# Substitutions in a minibinder against a BlaI/MecI/CopY family regulator

The target, a BlaI/MecI/CopY family transcriptional regulator from Bacillota: MPVKDTLNPNEWIVMEALWAKFPTTLGETIDRIGSRASWNYKTYQSYMNVLEKKGYISSEKRGRDKFYSPAISREECIARESRAVLSKMQSDSVGLMITSMVREGDLSRSDRLELMNMLEKMLKEETENESDR

The starting design, an 89-residue minibinder: NKKKKKEKRIKRLKELIKAVDDLQAEVEFYLSQAEPLLYLIEEEEDSEESKELIKEIKEQIKKFEKHLKILMALQEKLEKMLERAKKEN

This is the structural model for those sequences.
């Protein structure tokens, strides 16, 4: 099942505990997390439910106990999360957004010119530094 | 007239300062996410896929750091322009 969304820092804590040993029970997972979190039992259960809904872990019953396992390897998860952040960074055109805010802003002509001259100089310096390499 | 022009200029500068602040926060947010992930990949990996991913993330971090410097300079410039506008007649 494909994973959804990205992991927040608390979800990473849980995933690290599951990658350390699986299949595992919630109780064993709580013990392994230890002092890295100070949640109540219901909060731990909620993270397991969220991670399962997101597709990061799976569970199965063995007798009276429920056992959890990661559905994605640690290496695969790090790569996936890294590609998600990279994709967002690549799709953002911060340089164009900076110039657009100044050019299309409701500014006086003189204020716009002053800011545009500064930005053009700074962006030109960036390009020249790369060319000089 | 003159007083109205001053008030309008101040409002416009404040609006731009806010937009710059928001973009700076967005850039800082992505850097705060990317840098820890880069550390984790470098710690874990030897594969060709990981090396390419490391290269691409490093390129984007460098690009965002440059843009962050521009945003910080723009913020400083705008604050000075705002102060001048407040002090002029």

The site is mostly helical. The binder's two helices cover a hydrophobic track running from target Ile78, Val85, Leu86 and Met89 through Val94, Ile98 and Met101 to Leu115, Met118 and Met122, bordered by charged residues.

All structures and binding effects here are computed, not measured, and may be mistaken. Each step is compared with the working design, the best so far. Residues belong to the binder unless marked as the target's.

## Step 1: Val16 and Met74

With valine in place of Leu16 and methionine in place of Leu74, predicted recognition of the target is intact. The shorter valine keeps target Leu107 but loses Met101, while methionine trades target Met118 for Leu115 and Leu119. Neither substitution is kept.

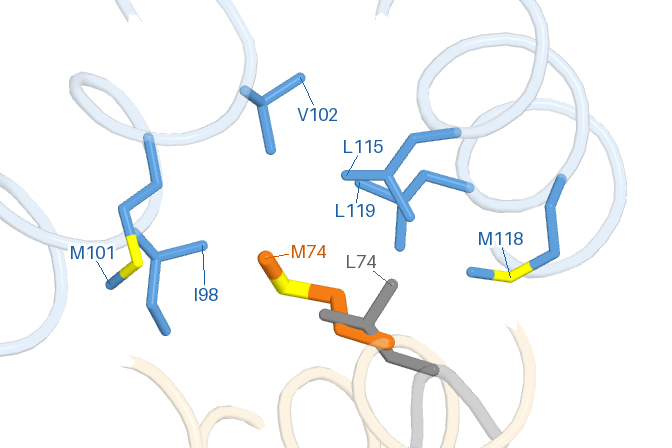
Methionine (orange) in place of Leu74 (gray), near target Leu115, Met118 and Leu119 (blue). Throughout, dashed lines are the polar contacts of just the one model drawn; the text counts only contacts that most of the models share.

## Step 2: Lys40 and Tyr67

Lysine in place of Leu40, with tyrosine in place of His67, is a predicted gain for binding. Lysine retains leucine's contact with target Ile78, adds Trp12 and forms a salt bridge with Glu16, despite the like charge of nearby Arg74. Tyrosine touches target Val94 and Gly95, as histidine does. The bridge is a plausible cause, though neither substitution is tested alone. Both enter the working design.

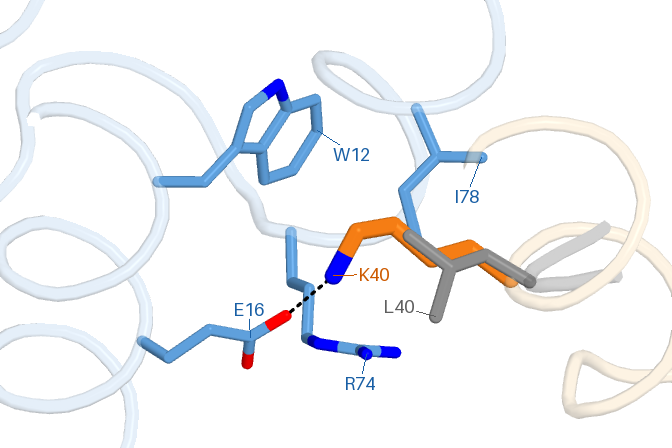
Lysine in place of Leu40, near target Trp12, Glu16, Arg74 and Ile78.

## Step 3: Asn13 and Lys37

With asparagine in place of Leu13 and lysine in place of Leu37, modelled binding deteriorates sharply. Asparagine rests against target Leu107, which leucine only grazes. Lysine bridges to target Glu81 but loses Trp12, and the binder's Arg12 loses its hydrogen bond to target Asp106. Placing a charge against hydrophobic target Val85 may cost more than the bridge returns. The pair is dropped.

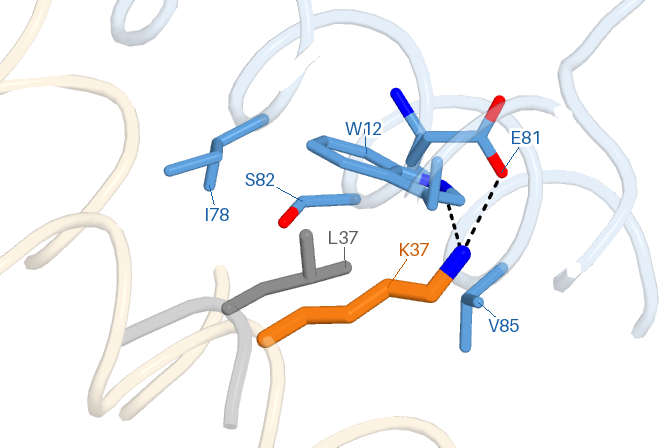
Lysine in place of Leu37, near target Trp12, Glu81 and Val85.

## Step 4: Asn41 and Leu44

As a result of asparagine in place of Ile41 and leucine in place of Glu44, predicted affinity increases. Asparagine hydrogen-bonds to target Ser82, which isoleucine hardly reaches. In the binder's loop, leucine gives up a salt bridge with target Arg74 but removes a like-charge encounter with Glu75, lying against it and Ile78. Either the hydrogen bond or the relieved repulsion could help. Both substitutions are carried forward.

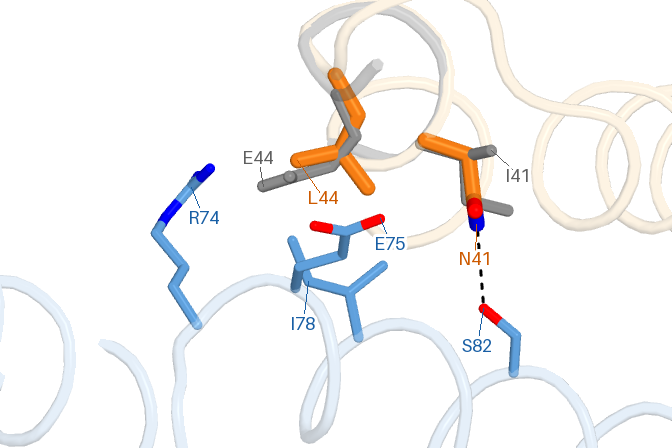
Asparagine and leucine in place of Ile41 and Glu44, near target Glu75, Ile78 and Ser82.

## Step 5: Phe57 and Val70

Phenylalanine in place of Ile57, with valine in place of Ile70, seems to leave computed affinity intact. The ring extends from target Leu86 to Ser82 and Val85, and valine preserves contact with target Ile98, Met122 and Leu123. The added packing brings no evident net benefit, so the working design stands.

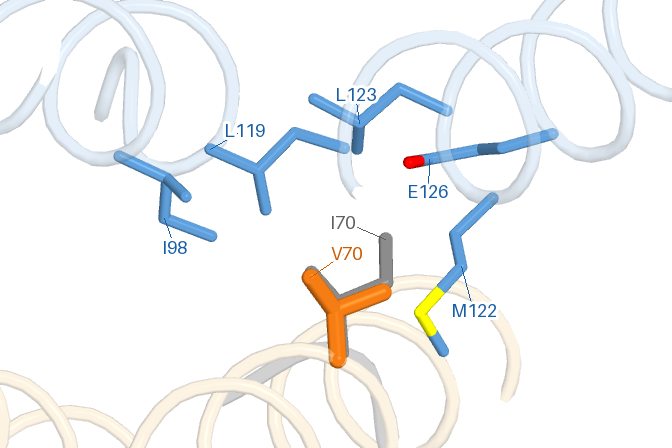
Valine in place of Ile70, near target Ile98, Met122 and Leu123.

## Step 6: Phe53 and Tyr64

Carrying phenylalanine in place of Leu53 and tyrosine in place of Phe64, the binder is unchanged in predicted binding. Phe53 adds contact with target Leu86. Tyr64 hydrogen-bonds to target Asp92 but leaves Val94, so gains and losses may cancel. Neither is retained.

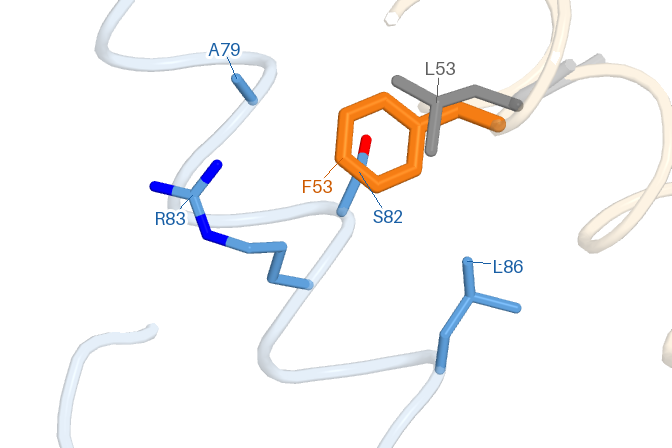
Phenylalanine in place of Leu53, near target Ala79, Ser82, Arg83 and Leu86.

## Step 7: Ala12 and Tyr64

With alanine in place of Arg12 and tyrosine in place of Phe64, modelled recognition is intact. Alanine forfeits arginine's salt bridge and hydrogen bond with target Asp106. Tyrosine may compensate through hydrogen bonds to target Asp92 and the Met89 backbone. The pair is set aside.

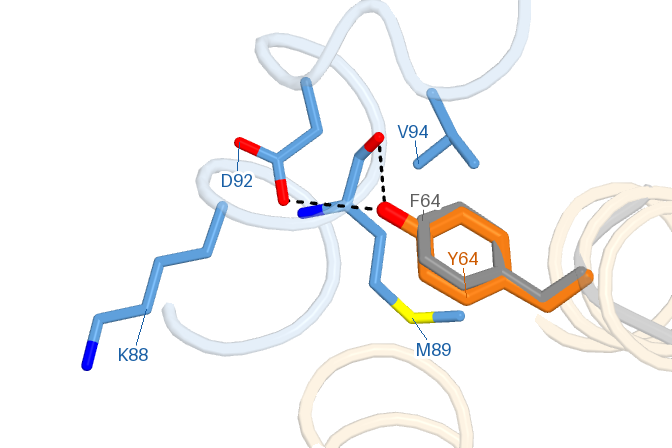
Tyrosine in place of Phe64, near target Met89, Asp92 and Val94.

## Step 8: Val57 and Leu60

Valine in place of Ile57, with leucine in place of Gln60, is a predicted loss for binding. Both still touch target Leu86, and leucine keeps target Met89 and Gln90, so their own contacts do not explain it. Elsewhere, polar links to target Gln90 and Glu130 disappear, which may contribute. Both are discarded.

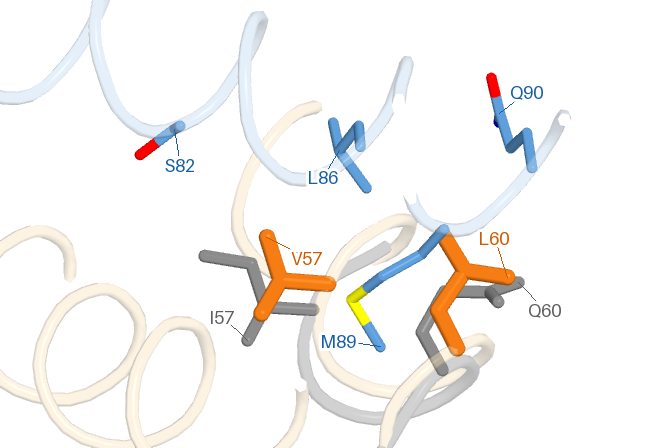
Valine and leucine in place of Ile57 and Gln60, near target Leu86, Met89 and Gln90.

## Step 9: Glu40 and Tyr60

With glutamate in place of Lys40 and tyrosine in place of Gln60, computed binding deteriorates greatly. Glutamate bridges to target Arg74 but faces a like charge in Glu16, lysine's former partner. Tyrosine shifts from target Gln90 toward Val85, and the binder's Leu23 and Val27 lose target Val94. Charge reversal and the bulky ring could each be costly, and neither stays.

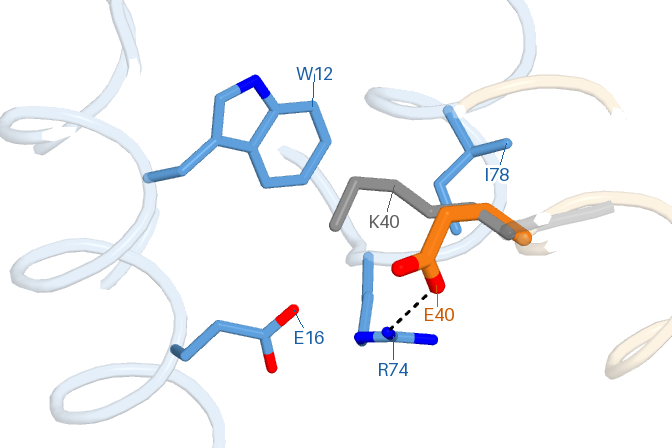
Glutamate in place of Lys40, near target Glu16 and Arg74.

## Step 10: Pro52 and Leu62

With proline in place of Glu52 and leucine in place of Lys62, predicted affinity holds. Glutamate only brushes target Arg83, lysine lies against target Glu130, and neither replacement makes a lasting contact. These positions appear peripheral, even tolerating proline in a helix. The working design stands.

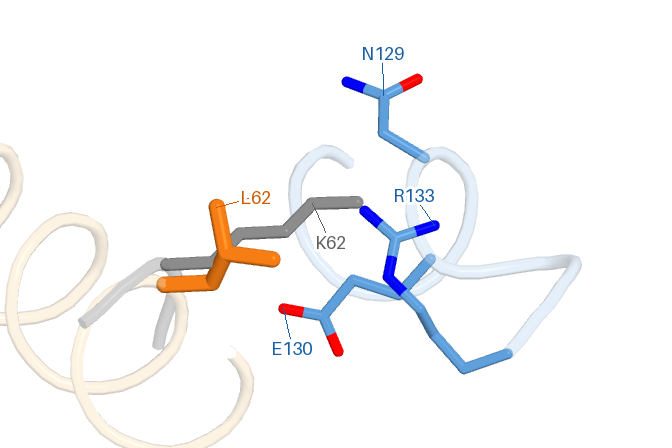
Leucine in place of Lys62, near target Glu130 and Arg133.

## Step 11: Leu34 and Tyr40

Leucine in place of Ala34, with tyrosine in place of Lys40, seems to diminish modelled affinity. Leucine keeps target Met89 and adds Val85. Tyrosine covers target Trp12 and Ile78 but cannot form the Glu16 salt bridge, suggesting that packing does not replace charge here. The pair is dropped.

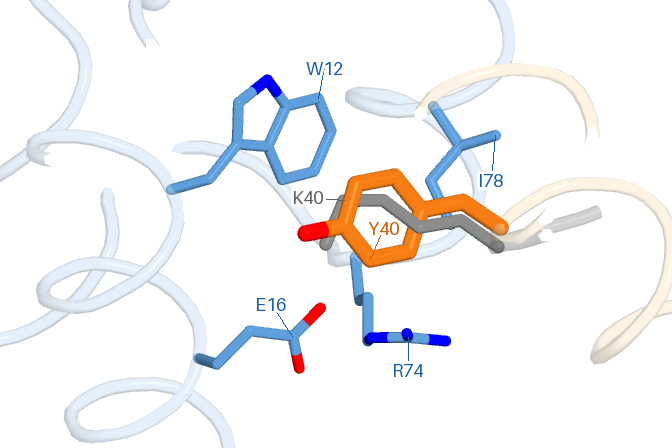
Tyrosine in place of Lys40, near target Trp12, Glu16 and Ile78.

## Step 12: Tyr16 and Asp56

Carrying tyrosine in place of Leu16 and aspartate in place of Glu56, the binder is expected to bind about as before. Tyrosine packs more widely and hydrogen-bonds to the target backbone at Met101 and Asp106. The shorter aspartate loses the hydrogen bond to target Gln90, and packing on target Val94 thins, perhaps offsetting any gain. Neither is kept.

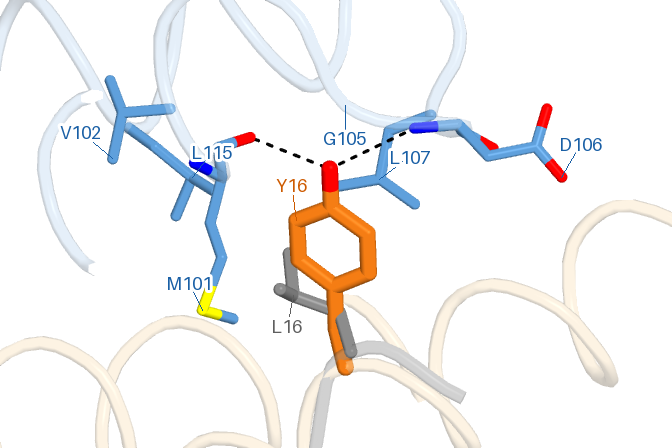
Tyrosine in place of Leu16, near target Met101, Asp106 and Leu107.

## Step 13: Phe16 and Ala20

With phenylalanine in place of Leu16 and alanine in place of Val20, predicted recognition is intact. The ring adds target Val102 and Leu115, while alanine nearly loses target Met101. Packing seems merely redistributed, and the pair is set aside.

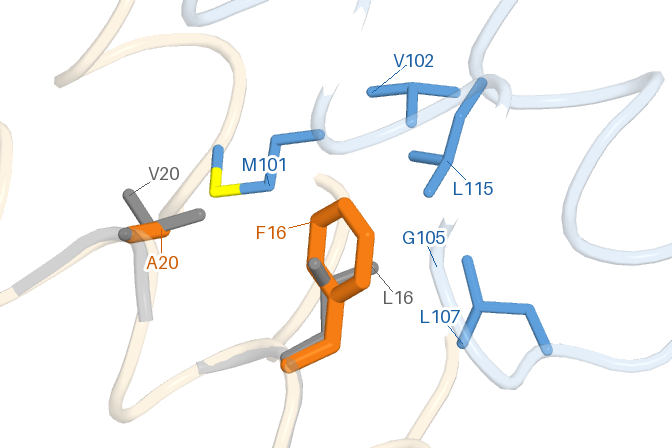
Phenylalanine and alanine in place of Leu16 and Val20, near target Met101, Val102 and Leu115.

## Step 14: Tyr29 and Ala56

Tyrosine in place of Phe29, with alanine in place of Glu56, is computed to be binding-neutral. Neither ring steadily engages the target. Alanine keeps target Leu86 without the hydrogen bond to Gln90, which therefore looks dispensable. Neither substitution is retained.

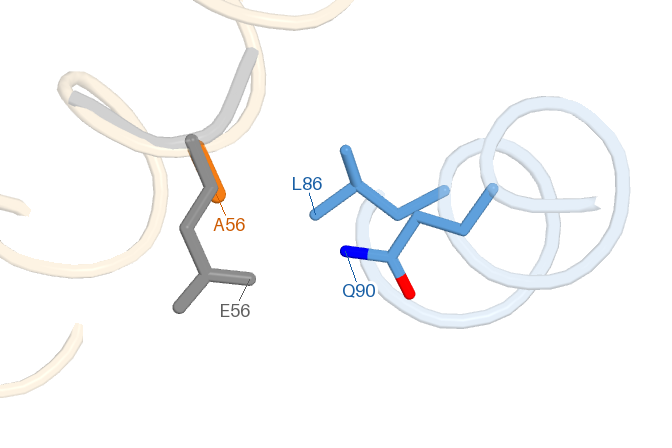
Alanine in place of Glu56, near target Leu86 and Gln90.

## Step 15: Asn13 and Val40

With asparagine in place of Leu13 and valine in place of Lys40, predicted binding deteriorates. Position 13 only skims the target either way. Valine keeps target Ile78 but loses Trp12 and the Glu16 bridge. This again points to lysine's value, although Asn13 also features in step 3 and may share the blame. Both are discarded.

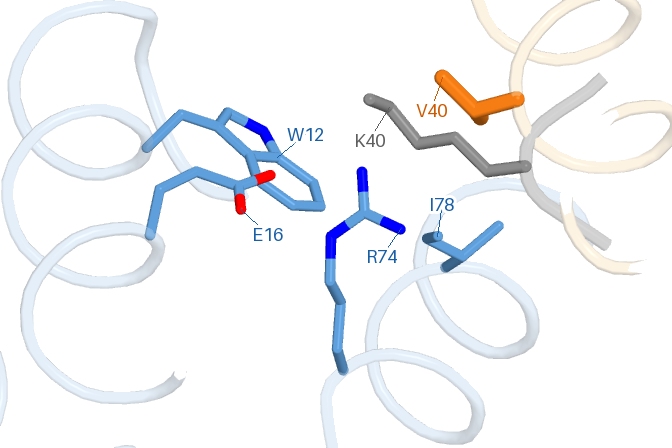
Valine in place of Lys40, near target Trp12, Glu16 and Ile78.

## Step 16: Arg33 and Met74

With arginine in place of Gln33 and methionine in place of Leu74, modelled affinity holds. Arginine keeps target Val85, reaches Asn8 and hydrogen-bonds to Thr6, while methionine adds target Ile98. The contacts do not explain why no gain follows. The working design stands.

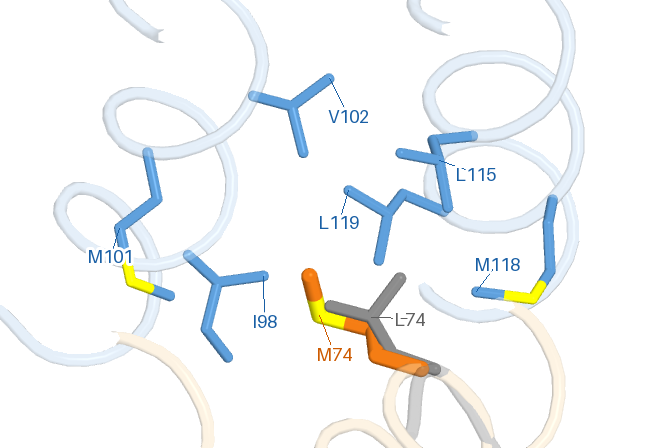
Methionine in place of Leu74, near target Ile98, Met118 and Leu119.

## Step 17: Asn9 and Leu70

Asparagine in place of Arg9, with leucine in place of Ile70, seems to leave predicted affinity intact. Hydrogen bonds to target Asp111 and the Ser108 backbone may stand in for arginine's salt bridge with Asp111. Leucine keeps target Met122 but loses Ile98 and Leu123. Neither is kept.

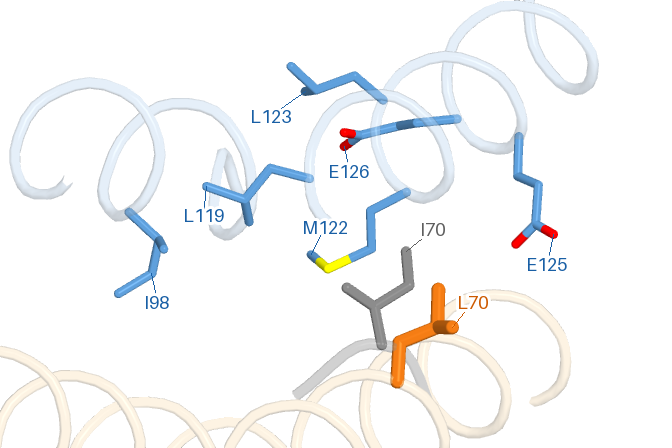
Leucine in place of Ile70, near target Ile98, Met122 and Leu123.

## Step 18: Val29 and Tyr52

Carrying valine in place of Phe29 and tyrosine in place of Glu52, the binder is unchanged in computed binding. Both positions make little or no target contact before or after, which probably explains their tolerance. The pair is set aside.

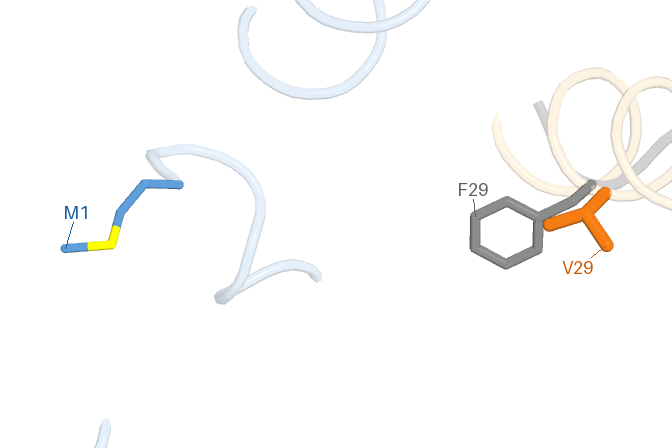
Valine in place of Phe29, shown with target Met1.

## The resulting design

The best design overall comes from step 4 and carries Lys40, Asn41, Leu44 and Tyr67. It is predicted to bind better than the start, with a confidently modelled interface.

Its sequence: NKKKKKEKRIKRLKELIKAVDDLQAEVEFYLSQAEPLLYKNEELEDSEESKELIKEIKEQIKKFEKYLKILMALQEKLEKMLERAKKEN

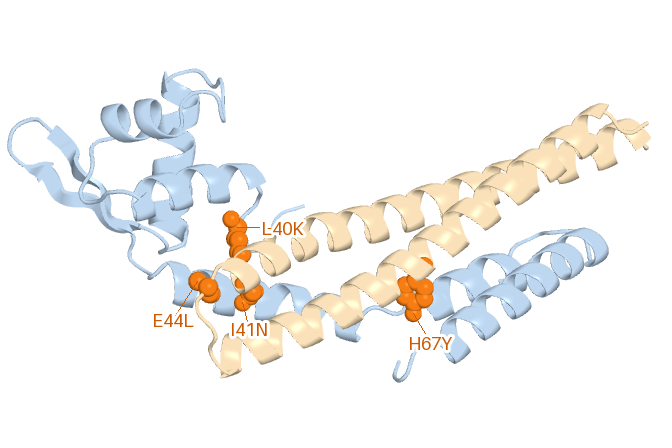
The final complex, with the target pale blue, the binder pale orange and the substituted side chains as orange spheres.

## What this target wants from a binder

The predictions favor a continuous nonpolar face, with Leu16, Leu23, Leu37, Leu53, Ile57, Phe64, Ile70 and Leu74 along the target's hydrophobic track. Larger aromatic side chains at 16, 53 and 57 are tolerated without evident gain.

Near the binder's loop, they favor lysine at 40, whose long chain lies on target Trp12 and Ile78 while its charge meets Glu16. They also favor a small hydrogen-bonding residue at 41, facing target Ser82, together with a nonpolar one at 44, beside target Glu75. Tyrosine at 67 sits on target Val94 and Gly95. Because the substitutions come in pairs, each individual preference is an inference.

The predictions disfavor variants that remove Lys40, put a charge at 37, place asparagine at 13, or exchange Gln60 for leucine or tyrosine. Positions 29, 52, 56 and 62 appear freer to vary.